# Varying an antibody Fv against Rickettsia akari RimM

The target is the PRC barrel domain of ribosome maturation factor RimM from Rickettsia akari: EDEFYIADLNHLPVLDPNHKEIGKIKNILNFGAGDIIEIEFLDQTTELLPFNKEFFPVITKDYVTLNYQR

The starting Fv, with heavy (H:) and light (L:) chains each numbered sequentially: VH: QVQLVQSGAEVKKPGASVKVSCKASGYTFTDYDINWVRQATGQGLEWMGGMAGPNGLKGYAQKFQGRVTMTTNTAISTAYMELSSLRSEDTAVYYCVRPPRQVLKDFSSSEESPWGQGTLVTVSS VL: QSVLTQPPSASGTPGQRVTISCSGSSSNIGFIVSSWYQQLPGTAPKLLIYSDDERPSGVPDRFSGSKSGTSASLAIGGLQSEDEADYYCAAAVRHGNLSLVFGGGTRLTVL

The two are predicted to dock like this:
Amino acid sequence: EDEFYIADLNHLPVLDPNHKEIGKIKNILNFGAGDIIEIEFLDQTTELLPFNKEFFPVITKDYVTLNYQR
Amino acid sequence: QVQLVQSGAEVKKPGASVKVSCKASGYTFTDYDINWVRQATGQGLEWMGGMAGPNGLKGYAQKFQGRVTMTTNTAISTAYMELSSLRSEDTAVYYCVRPPRQVLKDFSSSEESPWGQGTLVTVSS
Amino acid sequence: QSVLTQPPSASGTPGQRVTISCSGSSSNIGFIVSSWYQQLPGTAPKLLIYSDDERPSGVPDRFSGSKSGTSASLAIGGLQSEDEADYYCAAAVRHGNLSLVFGGGTRLTVL
């Protein structure tokens, strides 16, 4: 279904544009200025990225696609 | 209709505590964050802290660390902010705020960011 | 002194375009996301811009936000008398844990 509960997005697999798993969503936070996505990569490092279509062109109930070069 | 309704005005003495409530309606409470912002009379806005709806993760402004506690009761869609060891400079209007949730695309209310009506807390001796 | 610096006042005449600046640093405006708020006299603030340049539904498109480096800007086109208000910028801040900081505010007068 098209509707998500936000709790279902935490831990969701993060794929690169070639559909390869590169990490997972660790947190989604908003302290007033917009959604901020915390990603934990496979090497256990983390990044904070703003939520927008440039960084996250695809969001599904099963995964998100990240368009970002580390 | 998305609404945040806050508890009424409070008058406190220095050293006391105050707990302001913020009842949400019109949306799934745990899908959104709640932030708290205050404004002293004639002054600017000051961010106090926030709490993530999905997992309860909290962040407090350094200025209030140790004096502020933010909690929720999800069964009644209500957020709380408690500020202890009150001083006269804590006299302000306290607002709860729901920021927009961009990850919930295609929901008409997700881009709205309602503010509560504000709760005046007066600290006087 | 606010961490985010705004001019304390701005003015314009109906129909003009005005801009309000917000100057910060790499740890706030230059970090990740910024926002703008309007506060009419005697009312709660209202979100105008989030994620640097996005408008919530109900905010007219004559309000626009932008960010370059460590500075953000709010532009108000087609200025109207009801735009007379206080305007605040804000930005997410990297300082250990994530937080938010507001600018000191700009009082806009419509002449």
């Amino acid at each position: 279904e098209d509707e998500f509960y936000i709790a279902d997005l935490n831990h969701l697999p993060v794929l690169d544009p070639n559909h390869k798993e590169i990490g997972k969503i660790k947190n989604i936070l908003n302290f007033g200025a917009g959604d901020i996505i915390e990603i934990e990569f496979l090497d256990q490092t983390t990044e904070l990225l703003p939520f927008n279509k440039e960084f996250f062109p695809v969001i599904t109930k099963d995964y998100v696609t990240l368009n970002y070069q580390r | 209709q998305v609404q945040l309704v806050q508890s009424g005005a409070e008058v406190k003495k220095p050293g006391a505590s105050v707990k302001v409530s913020c009842k949400a309606s019109g949306y799934t409470f745990t899908d959104y964050d709640i932030n708290w912002v205050r404004q002293a009379t004639g002054q600017g806005l000051e961010w106090m802290g926030g709490m993530a709806g999905p997992n309860g993760l909290k962040g407090y402004a350094q200025k209030f660390q140790g004096r502020v506690t933010m909690t929720t009761n999800t069964a009644i869609s209500t957020a709380y902010m408690e500020l202890s060891s009150l001083r006269s400079e804590d006299t302000a209007v306290y607002y709860c705020v729901r920021p927009p949730r961009q990850v919930l695309k295609d929901f008409s209310s997700s881009e709205e960011s309602p503010w509560g009506q504000g709760t005046l807390v007066t600290v006087s001796s | 002194q606010s961490v985010l610096t705004q001019p304390p006042s701005a003015s314009g005449t109906p129909g003009q375009r005005v801009t309000i600046s917000c100057s910060g640093s790499s740890s706030n405006i230059g970090f990740i996301v910024s926002s703008w708020y309007q506060q009419l006299p005697g009312t709660a603030p209202k979100l105008l811009i989030y994620s640097d340049d996005e408008r919530p539904s109900g905010v007219p498109d004559r309000f626009s936000g932008s960010k370059s480096g460590t500075s953000a800007s709010l532009a108000i086109g087609g200025l109207q008398s009801e735009d007379e208000a206080d305007y605040y910028c804000a930005a997410a801040v990297r300082h250990g844990n994530l937080s938010l900081v507001f600018g000191g505010g700009t009082r806009l007068t419509v002449l």

All structures and binding effects described here are computed predictions rather than measurements.

## 1. H:Asn35Gly + H:Pro54Val + H:Pro99Val + H:Pro100Arg

In the starting design, our first template, H:Asn35 and the H:Pro100 backbone hydrogen-bond to target Asn30. H:Asn35 also touches target Phe31, H:Pro54 meets target Ile6, and H:Pro99 rests on target Asn30 and Gly32. With these changes, predicted binding appears diminished, so the template stays.

H:Arg100 forms a salt bridge with target Asp35 and H:Val99 adds target Phe31, but H:Gly35 and H:Val54 lose contact. The pose shifts and several hydrogen bonds disappear, which probably outweighs the gains.

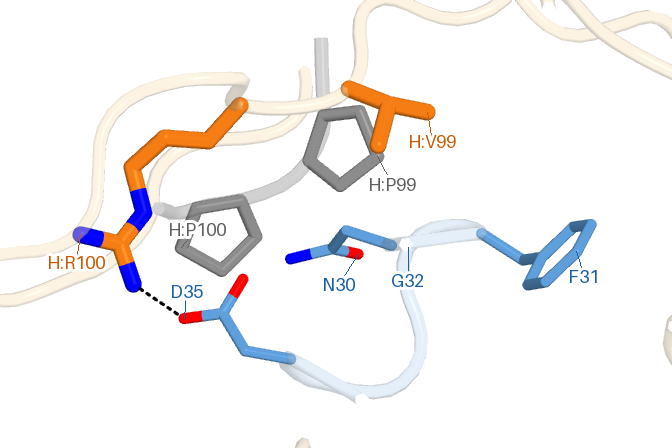
H:Pro99Val + H:Pro100Arg, with old side chains gray, new ones orange, and target Asn30, Phe31, Gly32 and Asp35 blue. These views use one predicted model apiece and draw its polar contacts as dashes; the text goes by what most predictions agree on, which may be fewer bonds.

## 2. H:Val103Phe

H:Val103 sits against target Ile6, Leu9 and Phe51, its backbone bonded to Asp35. The computed verdict is unchanged binding, and valine stays.

The ring keeps those contacts and reaches target Ile25, Ile28, Ile37 and Ile59. The contacts do not explain why this extra hydrophobic packing brings no gain.

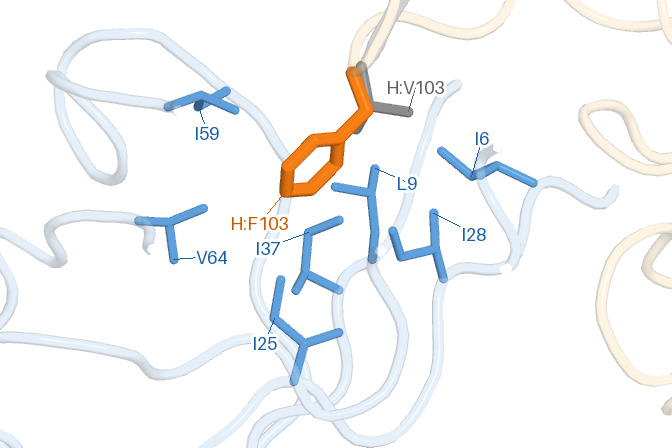
H:Val103Phe among target Ile6, Leu9, Ile25, Ile28, Ile37 and Ile59.

## 3. H:Gln102Ser

H:Gln102, in CDR-H3, lies against target Asp35 and Phe51 and hydrogen-bonds to both backbones. Note that serine weakens predicted affinity and is not kept.

It still bonds to target Asp35 but loses Phe51, probably because it is too short to span both.

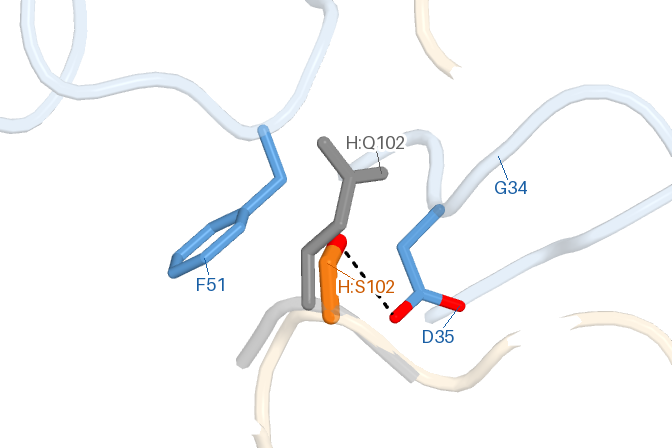
H:Gln102Ser beside target Gly34, Asp35 and Phe51.

## 4. H:Leu57Gln + H:Pro99Gly + H:Gln102Lys + L:Phe31Ala

H:Leu57 grazes target Asn27 and Leu29, and L:Phe31 grazes target Leu48. H:Pro99 contacts target Asn30 and Gly32, while H:Gln102 bridges target Asp35 and Phe51. The predicted outcome is a large loss of affinity, and the variant is dropped.

In a shifted pose, H:Lys102 pairs with target Glu3 and touches Tyr5, while the other new residues make little or no contact. Losing the glutamine's bonds plausibly contributes, though no single change can be blamed.

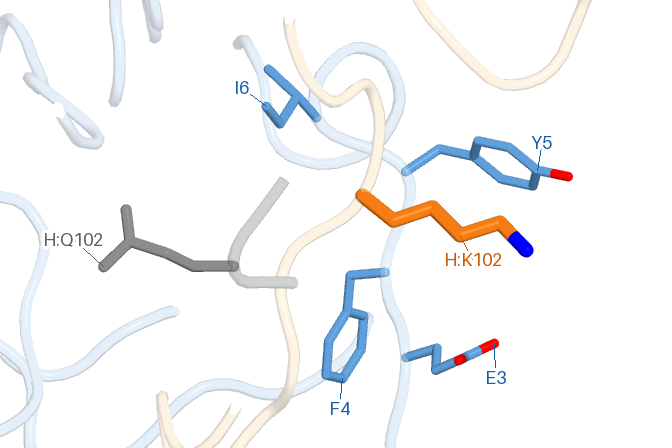
H:Gln102Lys near target Glu3, Phe4, Tyr5 and Ile6, with the old binder superimposed on the new pose.

## 5. H:Phe107Glu

H:Phe107, in CDR-H3, leans on target Glu3. Relative to the template, the modelled interaction is neither stronger nor weaker, so phenylalanine remains.

Glutamate still touches target Glu3 despite their like charges. Perhaps water screens the repulsion here.

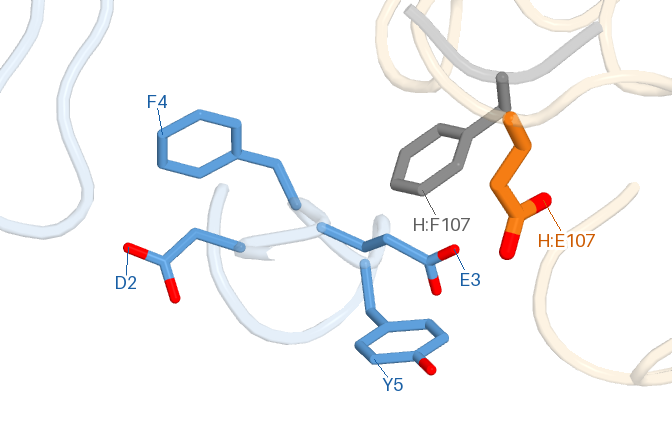
H:Phe107Glu beside target Asp2, Glu3, Phe4 and Tyr5.

## 6. H:Arg101Lys

H:Arg101, in CDR-H3, contacts target Ile6 and forms a salt bridge with Asp35. With lysine in its place, the binder's predicted grip loosens, and arginine stays.

Lysine keeps the packing but loses the salt bridge. Positive charge alone seems insufficient without arginine's reach and broad guanidinium group.

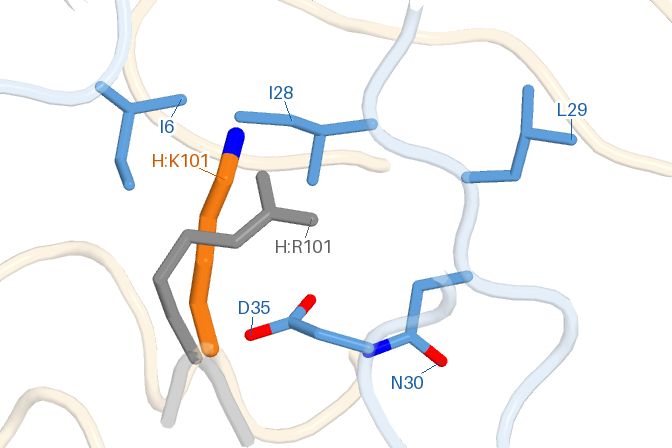
H:Arg101Lys with target Ile6, Asn30 and Asp35.

## 7. L:His95Ser

L:His95, in CDR-L3, has no lasting contact with the target. In the presence of serine, computed binding appears unaffected, and the template stands.

Serine makes no stable contact either, the likely reason it matters so little.

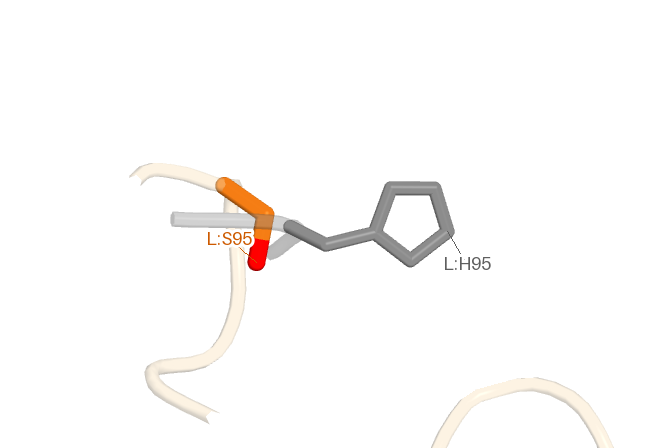
L:His95Ser, with no target residue near enough to draw.

## 8. L:Gly30Arg

L:Gly30, in CDR-L1, does not consistently touch the target. The predicted verdict is improved binding, and this variant becomes the template.

Arginine forms a salt bridge with target Glu47, and recruiting this unused charge probably explains the gain. Contacts also rearrange elsewhere: H:Leu104 gains a backbone bond to target Phe4 and H:Phe107 meets target Phe51, while H:Asp33 and H:Asn55 lose hydrogen bonds.

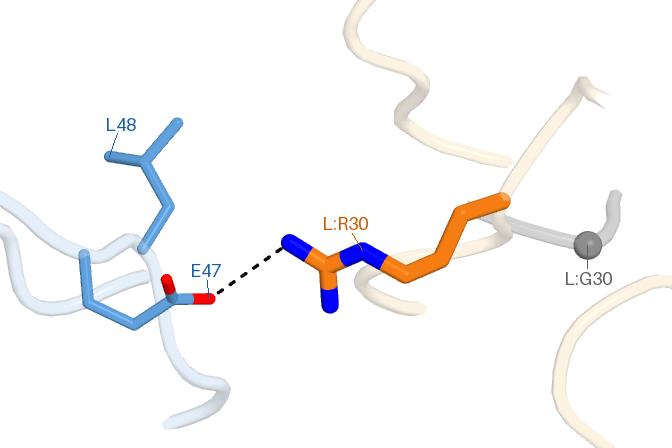
L:Gly30Arg beside target Glu47 and Leu48.

## 9. L:Ser35Asn

L:Ser35 nestles against target Ala33. Asparagine here weakens expected affinity and is set aside.

It keeps that contact and adds a bond to the target Gly32 backbone, yet H:Asn35 and H:Trp47 lose theirs to target Phe31, as does H:Leu104 to target Phe4. The larger side chain may disturb how the target loop sits between the chains.

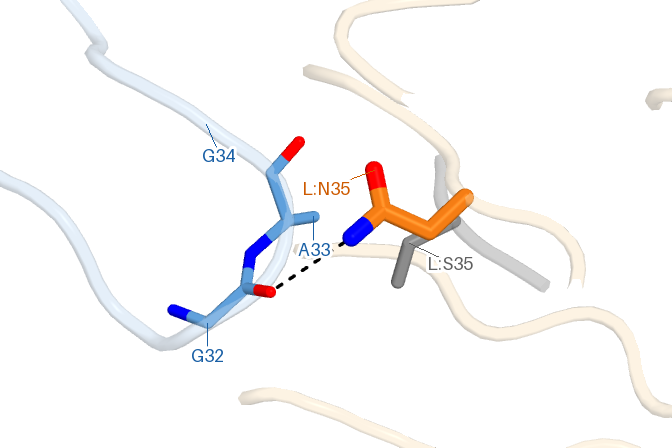
L:Ser35Asn with target Gly32, Ala33 and Gly34.

## 10. H:Arg101Gly

H:Arg101 still engages target Ile6 and Asp35 in this template. For glycine, the prediction is a loss of affinity, so arginine is retained.

Glycine only brushes target Asp35. Both replacements at this position lose the salt bridge, which supports its importance.

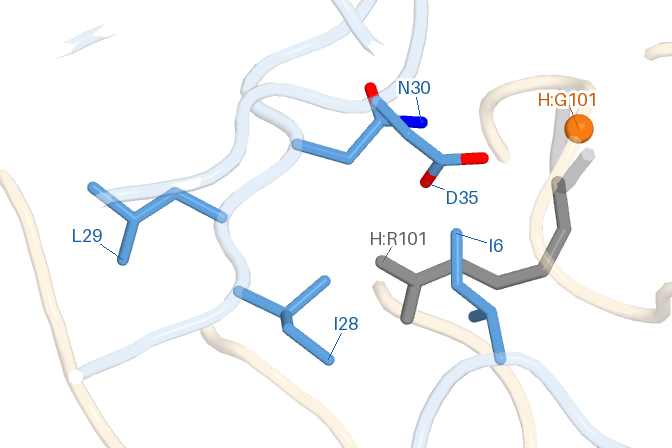
H:Arg101Gly near target Ile6, Asn30 and Asp35.

## 11. H:Pro99Asn + H:Phe107Gly + L:Val33Leu + L:Ala92Ser

H:Pro99 touches target Asn30 and Gly32, and H:Phe107 now covers target Phe51, Asn52, Lys53 and Ile59. L:Val33 meets target Ala33, Ile36 and Pro50, while L:Ala92 skims target Ile36. Compared with the template, the predicted interaction is no stronger or weaker, and nothing is carried forward.

H:Asn99 bonds to the target Asn30 backbone and L:Leu33 adds target Gly34 and Asp35. H:Gly107 loses contact, and L:Ser92 stays marginal. Gains and losses may cancel.

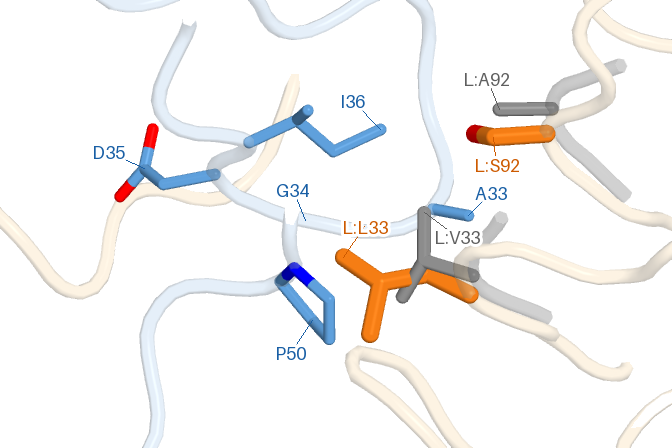
L:Val33Leu + L:Ala92Ser with target Ala33, Gly34, Asp35, Ile36 and Pro50.

## 12. L:Ile32Asn

L:Ile32, in CDR-L1, presses against target Ile36 and Leu48. Altered to asparagine, it greatly loosens the binder's modelled grip, so isoleucine stays.

Asparagine holds no steady contact, and neighbouring L:Val33 lets go of target Ile36. A polar amide probably suits this hydrophobic patch poorly, and new heavy-chain contacts do not compensate.

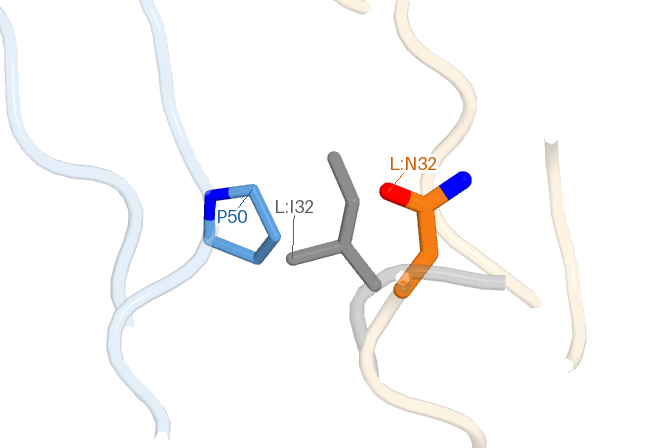
L:Ile32Asn near target Pro50, with the old binder superimposed on the new pose.

## 13. L:Ser99Arg

L:Ser99, in CDR-L3, lightly touches target Phe31. With arginine present, predicted binding appears diminished, and the change is discarded.

Arginine makes the same glancing contact, while H:Leu104 loses its backbone bond to target Phe4. The local contacts offer no clear explanation.

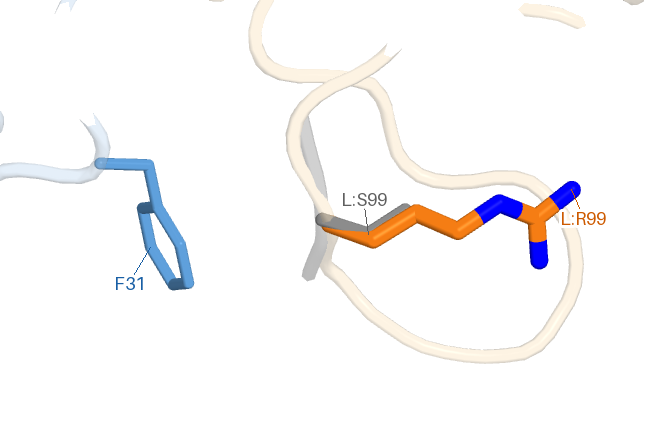
L:Ser99Arg beside target Phe31.

## 14. L:Val33Ser

L:Val33 lies against target Ala33, Ile36 and Pro50. The computed verdict on serine is unchanged binding, leaving the template in place.

Serine only grazes those residues, while heavy-chain hydrogen bonds rearrange. Packing here seems less important than at L:Ile32.

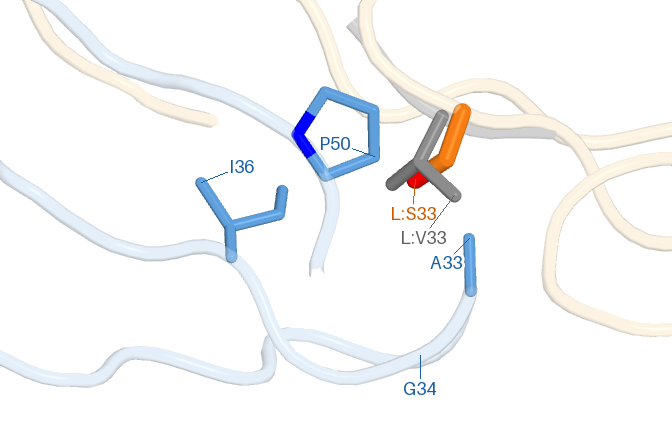
L:Val33Ser with target Ala33, Gly34, Ile36 and Pro50.

## 15. H:Asp31Asn + H:Pro99Ser + H:Val103Phe + L:Val33Leu

H:Asp31 has no stable target contact, and H:Pro99 rests on target Asn30 and Gly32. H:Val103 contacts target Ile6, Leu9, Ile28, Asp35 and Phe51, while L:Val33 meets target Ala33, Ile36 and Pro50. Together, the changes improve predicted affinity, and all enter the template.

H:Asn31 reaches target Tyr5, H:Ser99 bonds to the backbones of target Asn30 and Gly32, and L:Leu33 adds target Gly34. H:Phe103 touches only target Phe51, unlike in variant 2. Serine's hydroxyl offers bonds that proline cannot, a plausible benefit, but no variant isolates it.

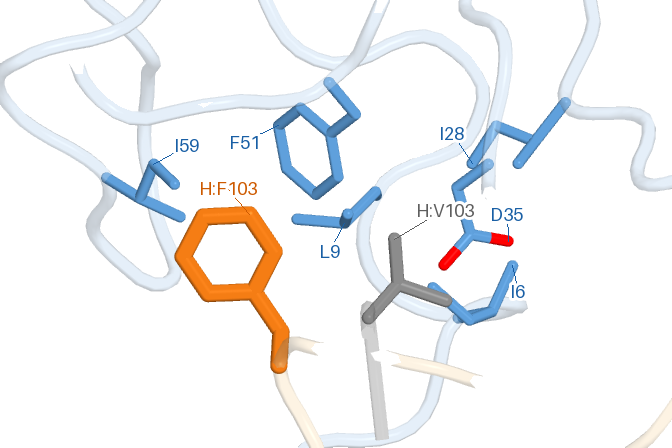
H:Val103Phe with target Ile6, Leu9, Ile28, Asp35, Phe51 and Ile59.

## What the target wants from a binder

The best design overall is variant 15, carrying H:Asp31Asn + H:Pro99Ser + H:Val103Phe + L:Gly30Arg + L:Val33Leu. It is predicted to bind better than the start, with moderate confidence in its modelled interface.

Its sequence: VH: QVQLVQSGAEVKKPGASVKVSCKASGYTFTNYDINWVRQATGQGLEWMGGMAGPNGLKGYAQKFQGRVTMTTNTAISTAYMELSSLRSEDTAVYYCVRSPRQFLKDFSSSEESPWGQGTLVTVSS VL: QSVLTQPPSASGTPGQRVTISCSGSSSNIRFILSSWYQQLPGTAPKLLIYSDDERPSGVPDRFSGSKSGTSASLAIGGLQSEDEADYYCAAAVRHGNLSLVFGGGTRLTVL

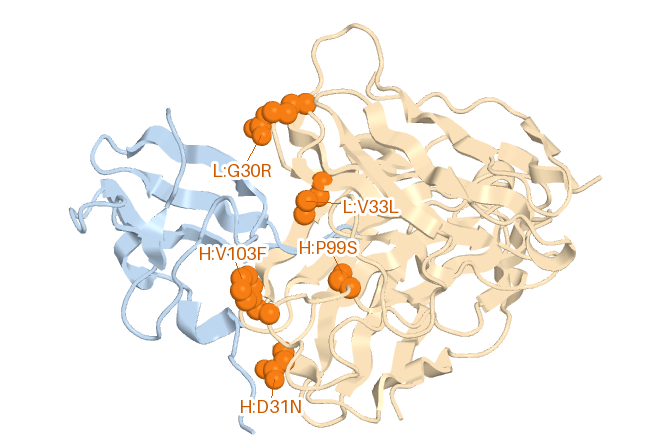
The final complex, with the target pale blue, the binder pale orange, and side chains that differ from the start as orange spheres.

The predictions favor a binder that holds the target's Asn30 to Asp35 loop with both chains, using hydrogen bonds from H:Asp33, H:Asn35, H:Ser99 and L:Tyr37, with H:Trp47, L:Leu98 and L:Leu100 around target Phe31. They favor hydrophobic L:Ile32 against target Ile36 and Leu48, and two arginines facing acids: H:Arg101 at target Asp35 and L:Arg30 at target Glu47. H:Gln102 is preferred over serine in the starting design, although its contacts are not prominent in the final one.

The single changes tried at H:Val103, H:Phe107, L:Val33 and L:His95 are tolerated without predicted gain. The predictions argue against a polar replacement for L:Ile32, shortening H:Arg101, or enlarging L:Ser35 or L:Ser99.